# Interface replacements in a minibinder against a DUF3368 domain-containing protein

The target was the DUF3368 domain-containing protein from Acidithiobacillus sulfuriphilus.

Target sequence: MLVADSGPLIALARLELLRESRSCFHALWVPEVVYVEVTRKGELADARMLKAAAAAGVFEVIADIPTTVDAVSSYGLDPGETLAIALALQEHAAVLIDERKGRMASQALGLDVIGTLGMLALLKERGLLARIAIPVERLMAGGYYLPEALVDQLLRRFGER

Starting binder: MKKLTLEEAIEDLLWQLESAIVMMARLDKEDIKKKKDSGDVKEREKKKKERRKKWYKLFKELKKELKKELKKDKKKKKKKKKK

Predicted structure:
């Protein structure tokens, strides 16, 4: 099971890798607060993609408030991260989070956590993504800040440059 | 995403890759549980462990290289402060 926060969910949807990412796990869960954020408060193109993915059964929207939410609330995270971590803690799931505070809280609570770039590496390792170069370049173009020198070193180590 | 310093970008990249290795191990354990009645469980565990070792080696080599880049950046900042 994997529970997604809004940032990585949007990123993987834009990369057209949401189905492949989901296929690595028994299920992909999205807290309702995250779903509302990405479909009602985000860009129309993102909302359209994510509504279609939900309708196709790529992920399940979870409306229930986990009983573990009180244990997570003290970390001062935004509502999406709080509910994602609380749900993962209750269900013994992994979390998909990019923000530093959220991933540190996840680790402190004993959760397995992965970010967007880590997901690309996982997909390549599993044979679901042949090359990470194109998705990485698209992330950079969309505002994911990673110095070009680091991207070059990463891609060389992956055998893609 | 916020603009990161070089040090923050290196730390984020290394965390991203290390977390993926941890996740690979989790998923490998879950796959083994699903097929525990198979007569080839030991061979599957061996192959998965070998794949994770390759990724860990790649991570260690990249980490070493990126730490060299960070040392170069810190030396440049010290020279600017002395001037």

Every structure and outcome here reflects a computer prediction of the interface, and none was measured in a lab.

## Trial 1: L62I + L66M

L62I + L66M left predicted affinity about the same, so the starting design remained the parent, the running best on which each trial was built. On the binder's second helix, Ile62 kept contact with target Arg157 but lost Gln153, while the longer Met66 settled against target Leu150 and Gln153. One contact may simply have compensated for the other.

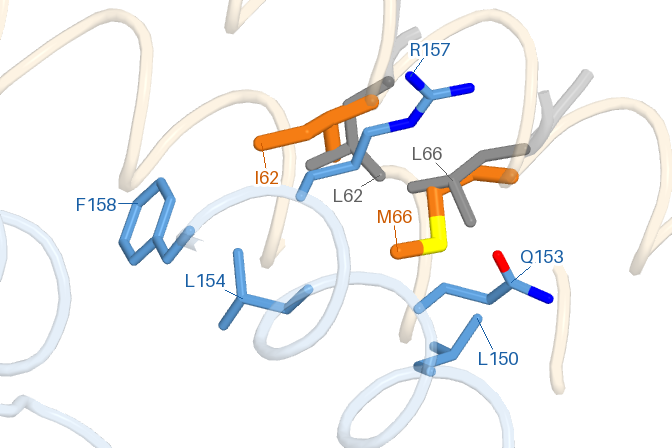
L62I + L66M near target Leu150, Gln153 and Arg157, with old side chains gray, new ones orange and target residues blue. Here and below, any dashes link polar atoms that lie close in one sampled model; the text follows the consensus of the predictions, so the two can differ.

## Trial 2: W15V + L17Y

With W15V + L17Y, predicted affinity decreased sharply. On the binder's first helix, Trp15 had covered target Arg103, Val113, Ile114 and Gly115, whereas the small valine only grazed Arg103 and Gln107. Binder Tyr17 met target Phe158 in place of Leu154, and nearby hydrogen bonds to target Asp98 and Tyr144 disappeared. Losing the broad indole ring was a plausible cause, though the tyrosine may have contributed.

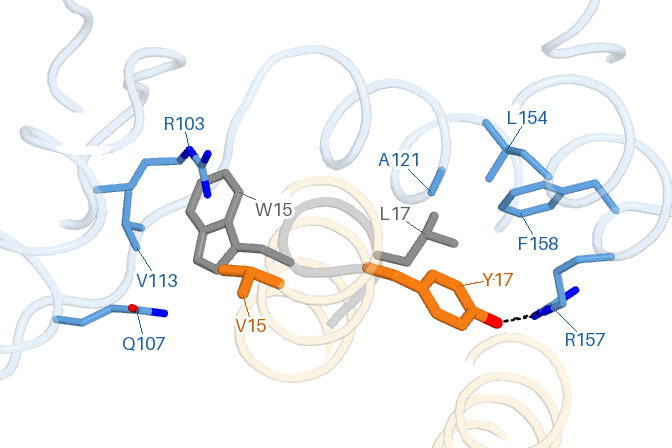
W15V + L17Y with target Arg103, Val113, Leu154 and Phe158.

## Trial 3: L4P + D12G + A20V + K34R

L4P + D12G + A20V + K34R came out level with the parent in the prediction and was not kept. Binder Gly12 gave up the aspartate's salt bridge to target Arg103 and hydrogen bond to Tyr144, but binder Glu11 took over the bridge, perhaps cushioning the loss. The binder's Val20 added contact with target Leu122, its loop residue Pro4 rested on target Tyr145, and its Arg34 found no lasting partner.

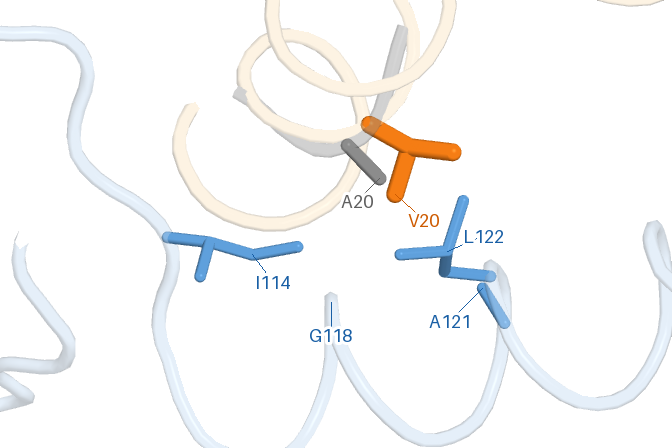
A20V beside target Gly118 and Leu122.

## Trial 4: M24A + K67Y

M24A + K67Y made little difference to predicted affinity, and the parent stayed. Alanine at binder position 24 largely withdrew from target Leu122 and Glu125, while the neighboring binder Met23 picked up Leu122, which may have covered the gap. Binder position 67 made no stable contact as either lysine or tyrosine.

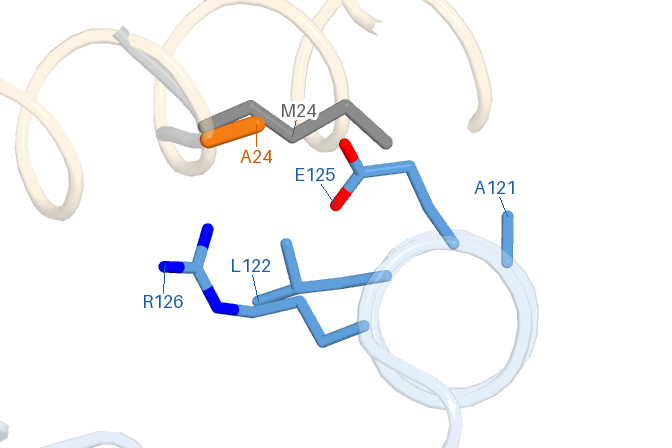
M24A with target Leu122, Glu125 and Arg126.

## Trial 5: S19M + A20S + M24F + L58F

The design carrying S19M + A20S + M24F + L58F came out far behind in the prediction. Binder Met19 reached target Gln107 and Val113, Phe24 lay against target Ala121 and Leu122, and Phe58 traded target Phe158 for Gln153 and Leu154. Binder Ser20 only brushed target Gly118.

The whole binder shifted, pulling its Leu6 and Ile10 off target Leu150. Three larger side chains at once may have been more than the original fit could absorb.

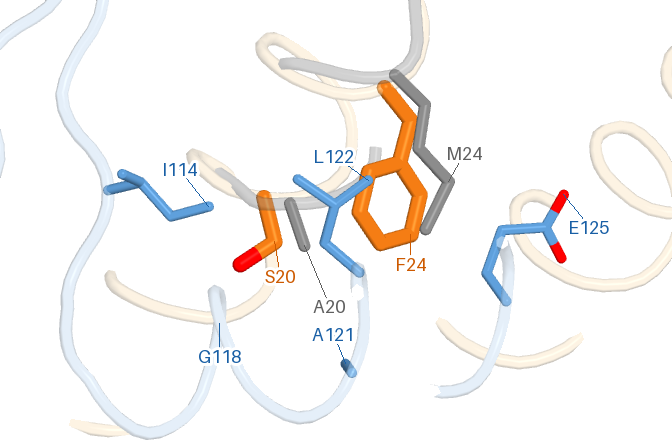
M24F + A20S near target Gly118, Ala121 and Leu122.

## Trial 6: Q16L + L17V + L27Q + E61K

Q16L + L17V + L27Q + E61K brought a large decrease in predicted affinity. Binder Gln16 had hydrogen-bonded to target Asp98, Tyr144 and the backbone of Leu117 and Gly118. Leucine, with no polar group in its side chain, merely leaned on Leu117.

The shorter binder Val17 nearly lost target Leu154, and Gln27 exchanged nonpolar contact with target Phe25 and Leu122 for hydrogen bonds to Arg126 and the Cys24 backbone. Binder Lys61 put a positive charge beside target Arg157, where a salt bridge had been. Any of these could have hurt.

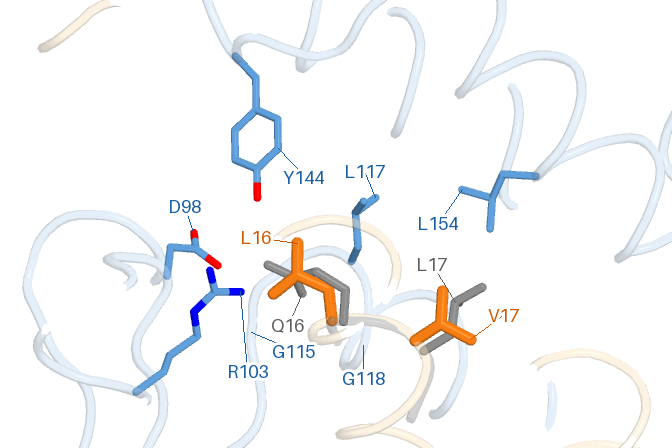
Q16L + L17V with target Asp98, Leu117, Gly118, Tyr144 and Leu154.

## Trial 7: A9S + K34E

Predicted affinity held steady with A9S + K34E, which was not carried forward. Binder Ser9 sat against target Pro147 much as alanine had. Binder Glu34 formed a hydrogen bond to target His26, which lysine had only skimmed, but this added polar contact brought no evident benefit.

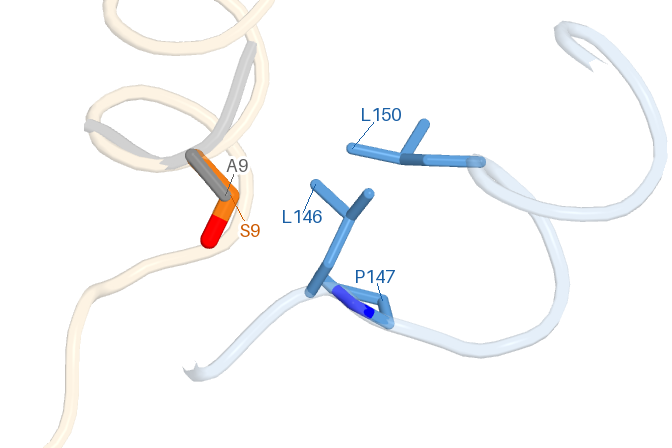
A9S beside target Leu146, Pro147 and Leu150.

## Trial 8: L4M + A9L + W55Q + L58M

L4M + A9L + W55Q + L58M roughly tied with the parent in the prediction and was set aside. Binder Leu9 still met target Pro147, and Met4 had no steady partner. Binder Gln55 lost most of the tryptophan's contact with target Ala121, Glu125 and Phe158, while Met58 kept only target Arg157. Binder Leu17 picked up target Phe158, possibly explaining why removing such a large ring was tolerated.

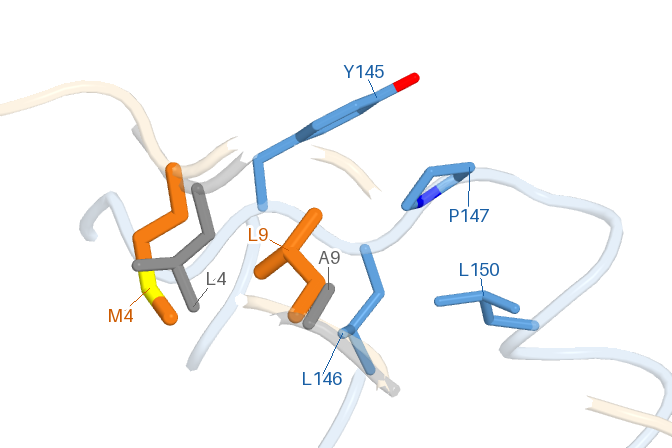
A9L + L4M near target Tyr145 and Pro147.

## Trial 9: L4P + A9R + A20V + R51F

Predicted affinity decreased with L4P + A9R + A20V + R51F. Binder Arg9 left target Pro147 for Tyr145, hydrogen-bonding to its backbone, and binder Phe51 touched target Glu125 without the former salt bridge. Binder Val20 again reached target Leu122, while Pro4 made no lasting contact. Since L4P and A20V had appeared in a neutral combination in trial 3, A9R or R51F seemed the likelier cause.

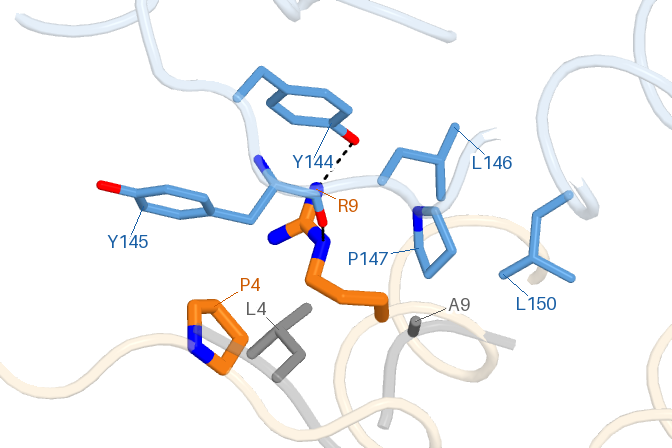
A9R + L4P with target Tyr144, Tyr145 and Pro147.

## Trial 10: K2V + Q16F + E61Q + L62Q

K2V + Q16F + E61Q + L62Q came out behind in the prediction. Like leucine before it, binder Phe16 touched target Leu117 but could not supply the glutamine's hydrogen bonds. Binder Gln61 lost the salt bridge to target Arg157, Gln62 moved off that arginine, and Val2 stayed clear of the target. As in trial 6, binder positions 16 and 61 changed together, so their effects could not be separated.

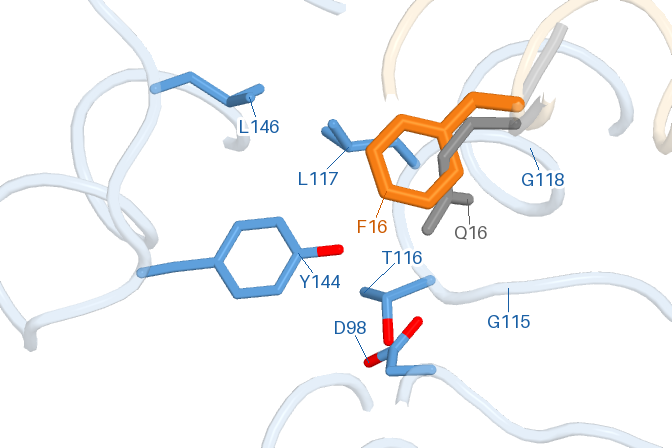
Q16F among target Asp98, Leu117, Gly118 and Tyr144.

## Trial 11: Q16N + E65D

With Q16N + E65D, predicted affinity increased, and this design became the parent. Each replacement shortened a side chain by one carbon while preserving its functional group. Binder Asn16 kept contact with target Leu117 and a hydrogen bond to the Gly118 backbone, though it no longer bonded to Asp98 or Tyr144. Binder Asp65 retained the salt bridge to target Arg157.

Elsewhere, binder Leu13 gained contact with target Leu117, and binder Leu17 with target Phe158. The shorter side chains may have let the helices seat more snugly, but neither replacement was tested alone.

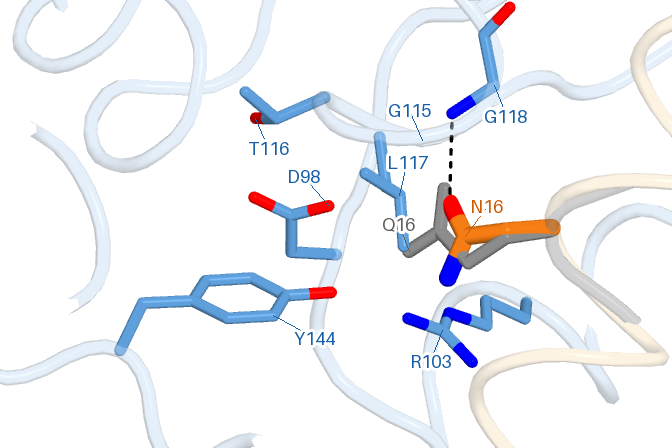
Q16N with target Asp98, Leu117, Gly118 and Tyr144.

## Trial 12: W15Q + M24Y

W15Q + M24Y fell far behind the new parent in the prediction. Binder Gln15 hydrogen-bonded to target Arg103 and touched Gln107, but left the stretch from Val113 to Gly115. Binder Tyr24 kept the methionine's partners and added target Arg126, while binder Arg26 lost its bond to the target's His92 backbone. This second large drop without Trp15 suggested that the ring mattered, although an aromatic residue at binder position 24 had also featured in trial 5.

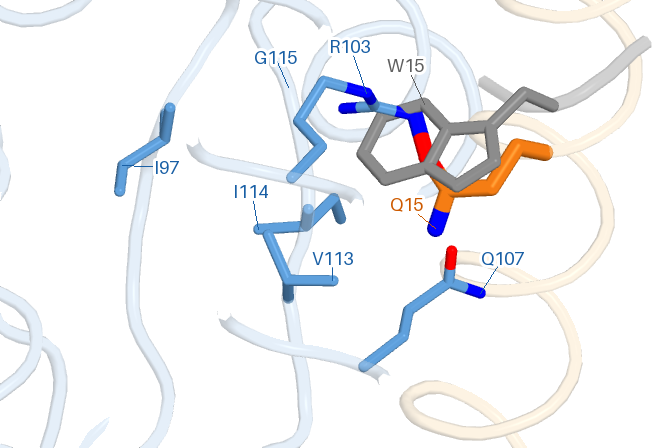
W15Q near target Arg103, Gln107, Val113 and Gly115.

## Trial 13: D12E + L17I + L58Q + L62M

D12E + L17I + L58Q + L62M decreased predicted affinity. Binder Glu12 kept the salt bridge to target Arg103 but lost the hydrogen bond to Tyr144, and binder Ile17 preserved the leucine's contacts. On the second helix, Gln58 bonded to the backbone of target Arg157 instead of lying against Arg157 and Phe158, while Met62 let go of target Gln153 and Leu154. Thinner nonpolar coverage of that target helix was one reasonable explanation.

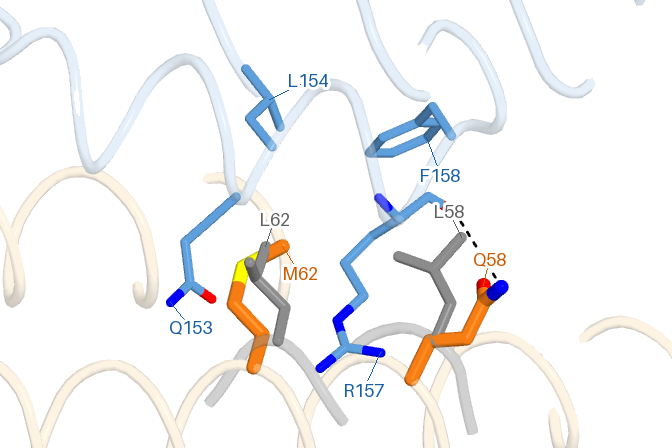
L62M + L58Q with target Gln153, Leu154, Arg157 and Phe158.

## Trial 14: L6F + A20Y + L27K + E69S

Predicted affinity decreased steeply for L6F + A20Y + L27K + E69S. The binder could not be placed reliably, so there were no new contacts to interpret. In the parent, Ala20 sat directly against target Gly118, where a tyrosine would probably struggle to fit. The replacements also put a charge where binder Leu27 had met target Phe25, Leu122 and Arg126, enlarged a residue facing target Pro147 and Leu150, and removed the glutamate bonded to target Gln153.

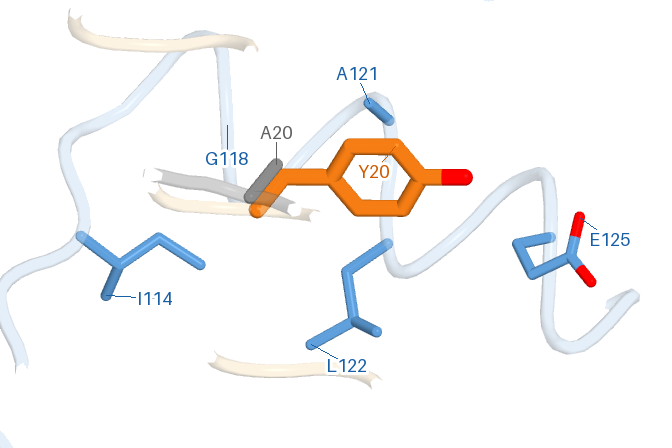
A20Y beside target Ile114, Gly118 and Leu122.

## Trial 15: L13M + E61G

L13M + E61G left predicted affinity essentially unchanged, and the parent was retained. Binder Met13 added target Leu150 to the leucine's contacts with Leu117 and Leu154. Binder Gly61 lost the salt bridge to target Arg157 but hydrogen-bonded to it through its own backbone. Either both changes were minor, or a gain offset a loss.

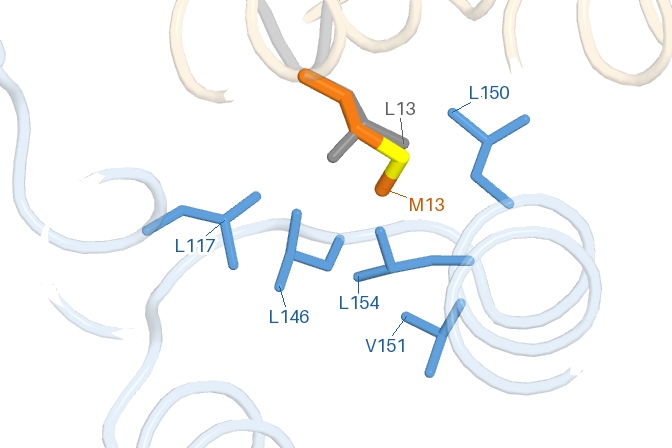
L13M with target Leu117, Leu150 and Leu154.

## Trial 16: L6M + L13M + L17I + K34E

L6M + L13M + L17I + K34E came out ahead in the prediction and was kept. The flexible binder Met13 lay against target Leu150, Val151 and Leu154, giving up Leu117. Binder Met6 still covered target Pro147 and Leu150, Ile17 still met target Leu154 and Phe158, and Glu34 only grazed target His26.

Binder Ser19 gained contact with target Ile114 and a hydrogen bond to the Gly115 backbone, while binder Asp28 and Asp31 lost their salt bridges to target Arg126. A better fit along the first helix may have outweighed those losses, though no single replacement could take the credit.

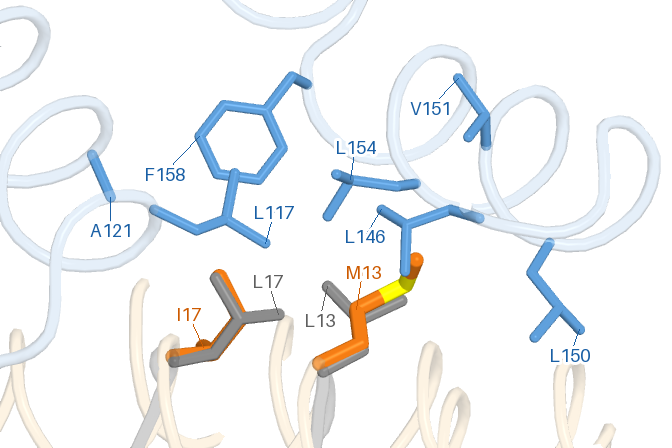
L13M + L17I near target Leu150, Val151, Leu154 and Phe158.

## The final design

The best design came from trial 16. It carried L6M + L13M + Q16N + L17I + K34E + E65D and came out ahead of the starting binder, with a confidently predicted interface.

Final binder: MKKLTMEEAIEDMLWNIESAIVMMARLDKEDIKEKKDSGDVKEREKKKKERRKKWYKLFKELKKDLKKELKKDKKKKKKKKKK

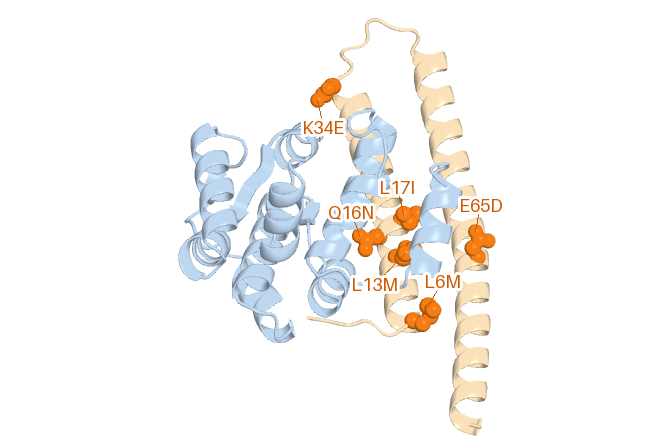
The final complex, with the target pale blue, the binder pale orange and side chains that differ from the start as orange spheres.

## What this target wants from a binder

The predictions favored a nonpolar binder face against target Pro147, Leu150, Val151, Leu154 and Phe158, supplied by binder Met6, Ile10, Met13, Ile17, Leu58 and Leu62. Along the target's stretch from Val113 to Gly118, they favored tryptophan at binder position 15, an amide able to bond to the backbone at 16, and a small residue at 20. Binder Met23 and Arg26 made broad contact around target Ala94 and Asp112 but were never varied.

The favored designs also kept Leu27 against target Phe25 and Leu122, and acidic residues near target Arg157, whereas salt bridges to target Arg126 appeared dispensable. The predictions argued against removing binder Trp15, making position 16 nonpolar, placing aromatic rings at 20 or 24, or putting polar side chains at 27 or 58. Because every trial combined replacements, each of these preferences remains an inference.